User: The target is a glyoxalase-like domain protein from Microbacterium laevaniformans: MTVSNLKSITLFVADQDAALAFYAHKLGFTVRQDVSNGEHRWLEVVPQNAQTGVLLLRPFPGIQAGTARGIMLAVPDVETAATELREAGVEVSGPTQMPWGLEATFSDPDGNGFVLSAA

The starting minibinder is: GEERLRGLSRRERRRERRRERRRQNRNIARNLAQFYRHFSEGKDSPEERKELYRHLLRAAKAFFHDDPEAFELFLRLAQ

Where do they meet?

Model: Two binder helices cover target strands bearing V35, H40, W42 and L57, and a loop bearing F60, P61 and I63, a largely hydrophobic surface. All structures and changes in binding described here are computed, with no measurement to confirm them.

User: What do the binder mutations I28W and A59G do?

Model: The variant ranks worse, so the starting design remains the template for further mutations. I28 originally touches target V35 and W42, and A59 touches target H40. The variant has no reliable pose, but tryptophan may crowd its site, and glycine may loosen the helix.

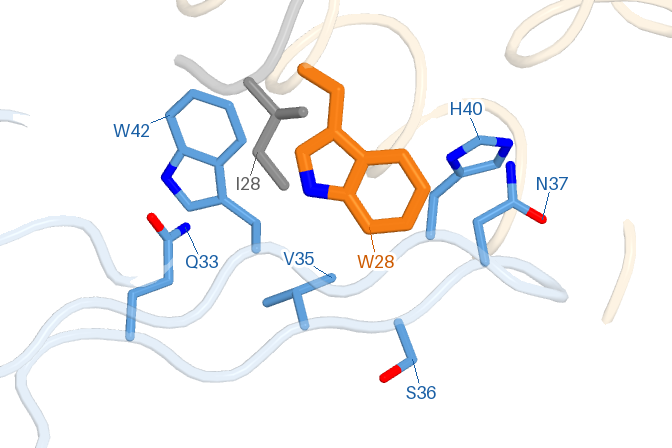
I28W beside target V35 and W42, with the old side chain gray, the new one orange and target residues blue. Dashes in these pictures mark polar contacts in a single prediction; only those that persist from model to model count as bonds in the text.

User: What about H55V with F63Y?

Model: This is a predicted loss. In the template, H55 rests on target F60 and P61, and F63 on target V35, H40, R41 and W42. The new arrangement is uncertain; valine may cover less of the loop, or tyrosine's hydroxyl may fit poorly.

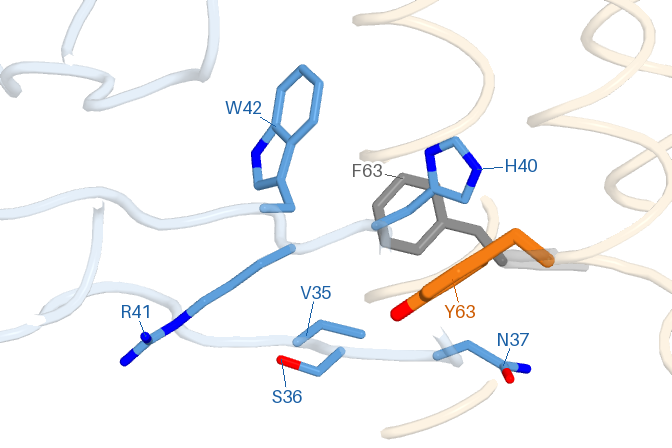
F63Y, overlaid on the earlier pose, near target V35, H40 and W42.

User: And R21L with F63K?

Model: The pair is predicted to impair binding. R21 has no stable target contact, while F63K puts a charge at a hydrophobic contact. Lysine is the likelier cause, though the variant cannot be placed with confidence.

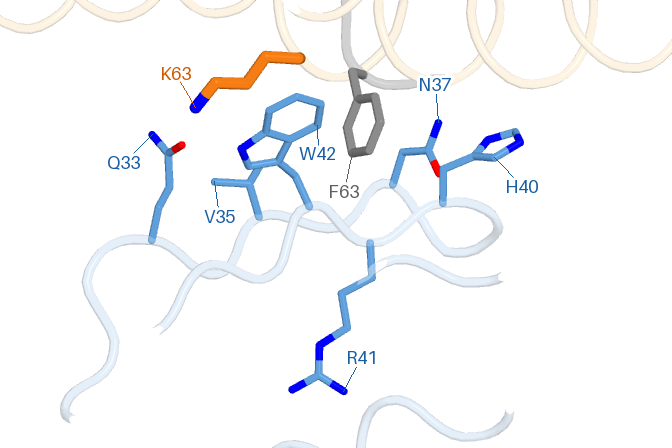
F63K near target V35, H40 and W42.

User: K43N and F63V?

Model: They are predicted to be deleterious. K43 hydrogen-bonds to the backbone of target P61, which asparagine may not reach, and valine may underfill F63's space. No dependable pose supports either inference.

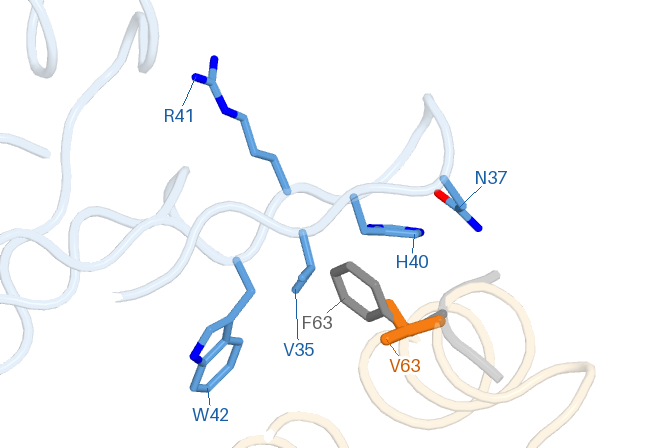
F63V near target V35, H40 and W42.

User: How does F35Y with K43E fare?

Model: It ranks worse, and its placement is unresolved. F35 lies against target W42, L57 and F60, where an added hydroxyl might not fit. Glutamate's side chain also cannot donate the hydrogen bond that K43 makes.

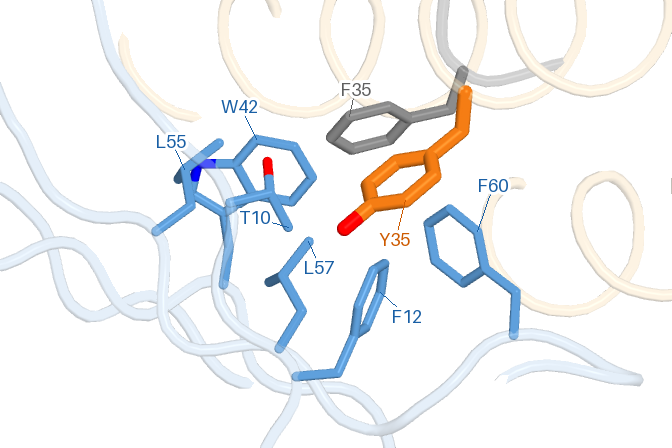
F35Y, overlaid on the earlier pose, near target W42, L57 and F60.

User: F35S with L52Y?

Model: This variant is predicted to bind worse. Its contacts are uncertain, but serine probably leaves a gap where F35's ring sits, and tyrosine may be too bulky for L52's place against target F60.

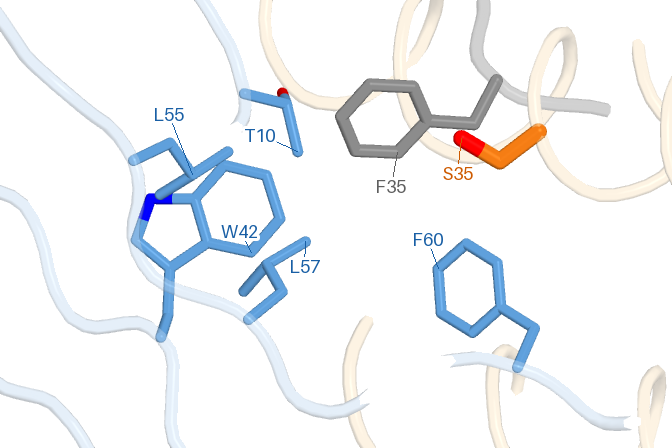
F35S near target W42, L57 and F60.

User: I28V and L32E?

Model: They give a predicted loss, without a trustworthy pose. Both original residues touch target W42. Valine shortens one side chain, and glutamate may bury a charge against the ring, which is usually costly.

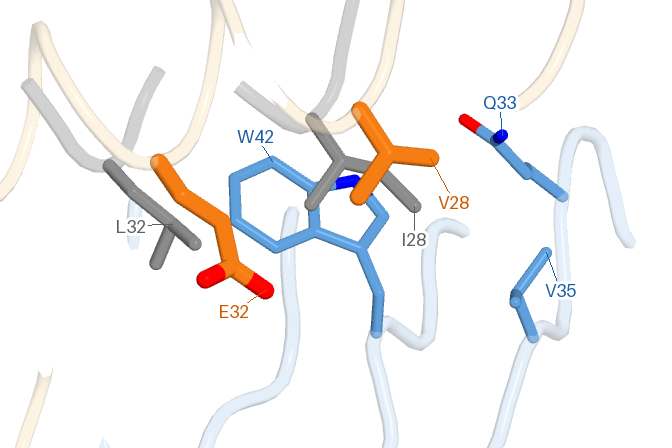
I28V and L32E beside target V35 and W42.

User: What about H55Y with F63L?

Model: This variant ranks far better and becomes the template. Y55 keeps histidine's contacts with target F60 and P61, perhaps covering them more fully with its larger ring. L63 retains target V35 and H40, trading R41 and W42 for S36, and may fit that strand more comfortably. Neither mutation can be credited alone.

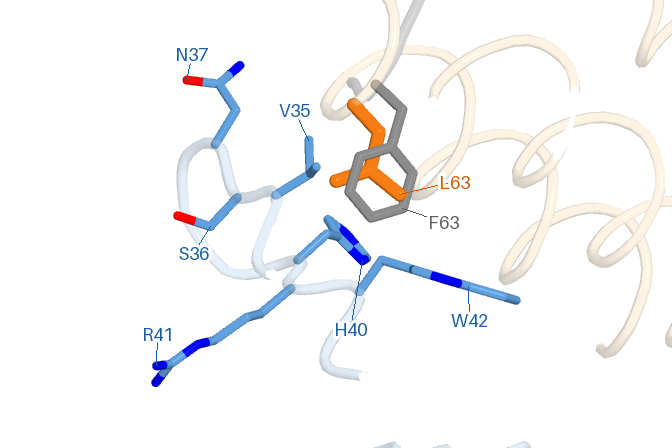
F63L near target V35, S36 and H40.

User: L32Y and A62H?

Model: They rank worse than the new template. Y32 still touches target W42, and H62 keeps alanine's backbone hydrogen bond to target N37 and its contact with H40. These unchanged partners do not explain the result.

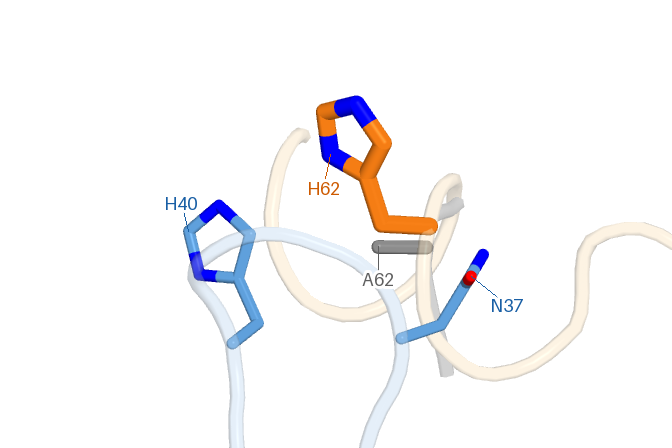
A62H beside target N37 and H40.

User: And F35K with F39Y?

Model: The pair is predicted to improve binding, and both enter the template. K35 gives up target L55 but keeps W42, L57 and F60 and adds a hydrogen bond to T10. Lysine's carbon chain plausibly stands in for the ring while its amine finds a polar partner. Y39 keeps target F12, F60 and I63, and binder I28 picks up target Q33. Each mutation's share is unknown.

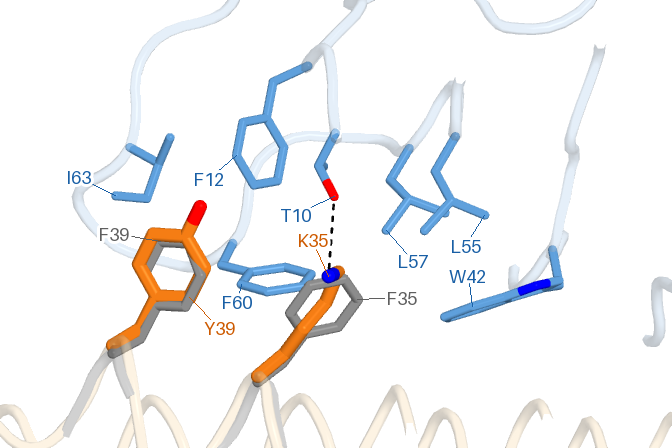
F35K and F39Y among target T10, F12, W42 and F60.

User: L52M with L63I?

Model: This is a large predicted loss, with no reliable pose. In the template, L52 touches target F60, and L63 touches target V35 and H40. Both replacements stay hydrophobic, so shape may matter: methionine is more flexible, and isoleucine branches closer to the backbone.

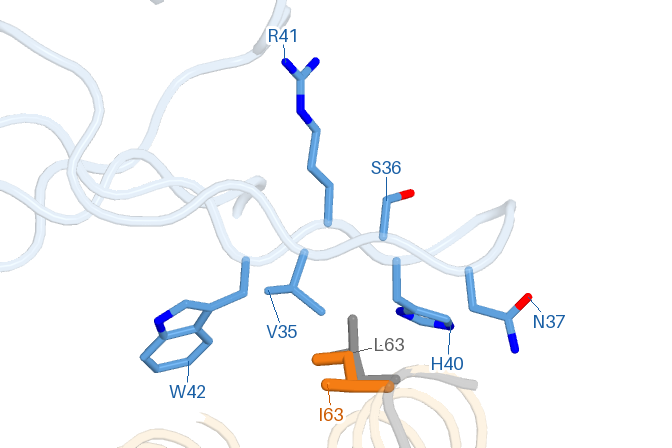
Binder L63I near target V35, S36 and H40.

User: What do Q34G and A59F do?

Model: They are predicted to be beneficial and join the template. Position 34 has no lasting target contact before or after. Where A59 reaches only target H40, F59 also reaches R41, W42 and L57. Filling that space plausibly outweighs the contacts lost by binder I28 with target Q33 and V35, and by binder Y55 with target H40, though A59F is not tested alone.

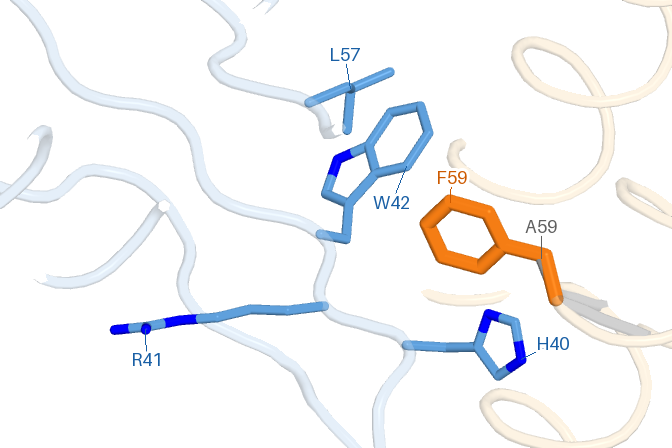
A59F beside target H40, R41, W42 and L57.

User: I28T and Y39W?

Model: The variant is predicted to bind worse. T28 still meets target W42, W39 keeps target F12, F60 and I63, and binder L63 gains target W42. The contacts offer no clear cause; threonine's polarity or tryptophan's bulk might be responsible.

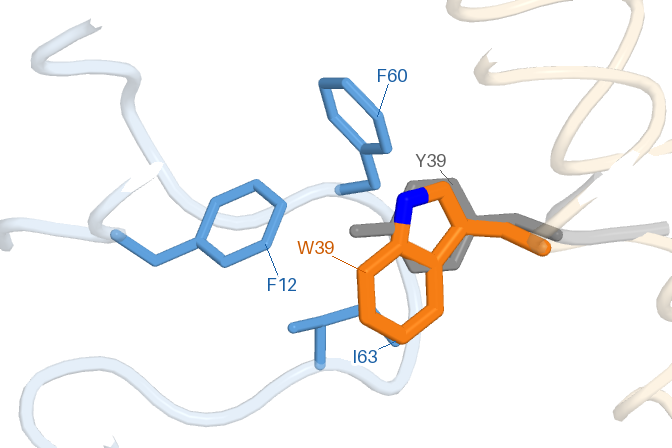
Y39W beside target F12, F60 and I63.

User: Y55L with F59W?

Model: It ranks far worse. Both positions keep their target partners, and binder Q24 gains target Q33, so contacts alone do not account for it. Leucine may cover the target loop less well, or tryptophan may overfill phenylalanine's space.

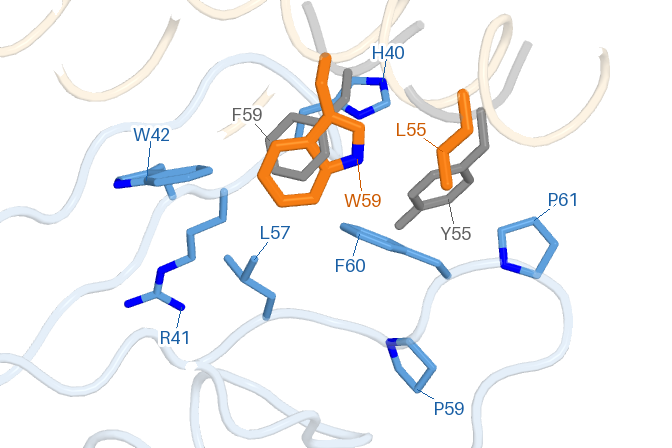
F59W and Y55L near target H40, W42, F60 and P61.

User: A62S and L63N?

Model: They are predicted to be deleterious. S62 keeps alanine's contacts and adds a hydrogen bond to the backbone of target N37. N63 exchanges leucine's contacts with target V35 and S36 for a hydrogen bond to the backbone of target H40, a residue binder Y55 now touches too. The new bonds may not repay the cost of stripping water from polar groups.

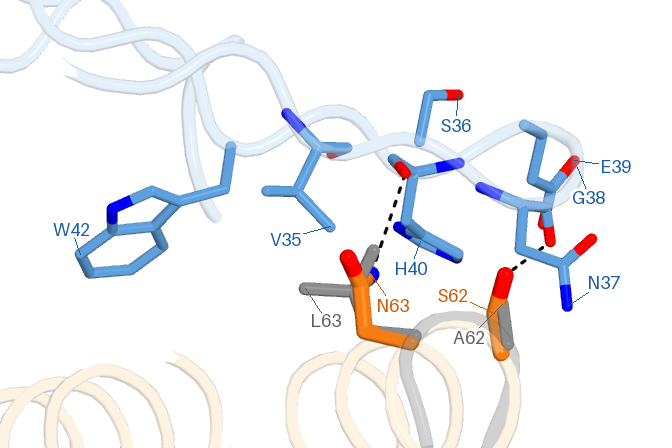
L63N and A62S near target V35, N37 and H40.

User: And A62V with L63P?

Model: The predicted loss is large, and the pose is uncertain. Proline may distort the helix end where L63 meets target V35 and S36, and valine may disturb A62's backbone bond to target N37.

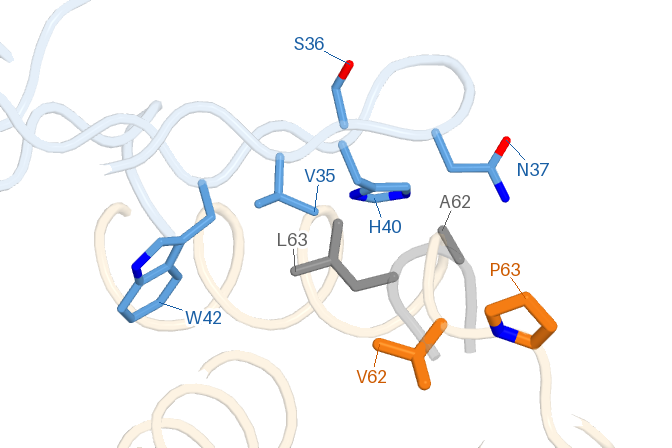
L63P and A62V, overlaid on the earlier pose, near target V35, S36 and N37.

User: Which design ranks best overall?

Model: The template carrying Q34G, F35K, F39Y, H55Y, A59F and F63L, which ranks far better than the start and has a confidently predicted interface: GEERLRGLSRRERRRERRRERRRQNRNIARNLAGKYRHYSEGKDSPEERKELYRYLLRFAKALFHDDPEAFELFLRLAQ

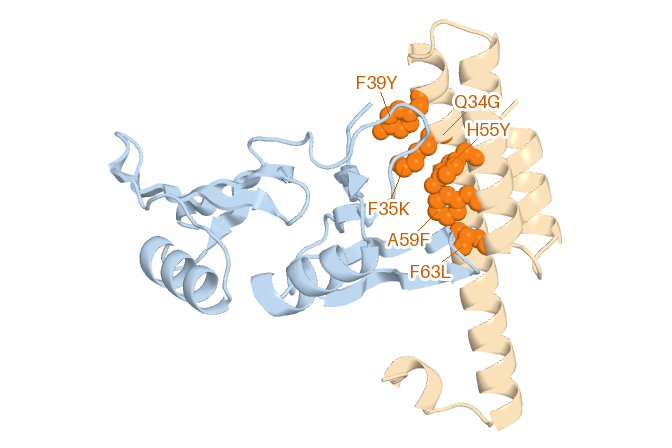
The final complex, with the target pale blue, the binder pale orange and side chains that differ from the start as orange spheres.

User: What does this target want from a binder?

Model: The predictions favor hydrophobic cover around target W42 and F60. Binder I28, N31, L32 and F59 surround the former, while binder K35, Y39, L52, Y55 and L56 surround the latter. Hydrogen bonds supplement this, linking binder K35 to target T10, binder K43 to the backbone of target P61, and binder H65 and the A62 backbone to target N37.

On the binder, they favor tyrosine at 39 and 55, phenylalanine at 59, a long chain with a polar tip at 35, alanine at 62 and specifically leucine at 63. They disfavor tryptophan at 28, 39 or 59, glutamate or tyrosine at 32, replacing K43 or L52, and polar, beta-branched or proline residues at 63. Because every variant pairs two mutations, each single-position preference remains an inference.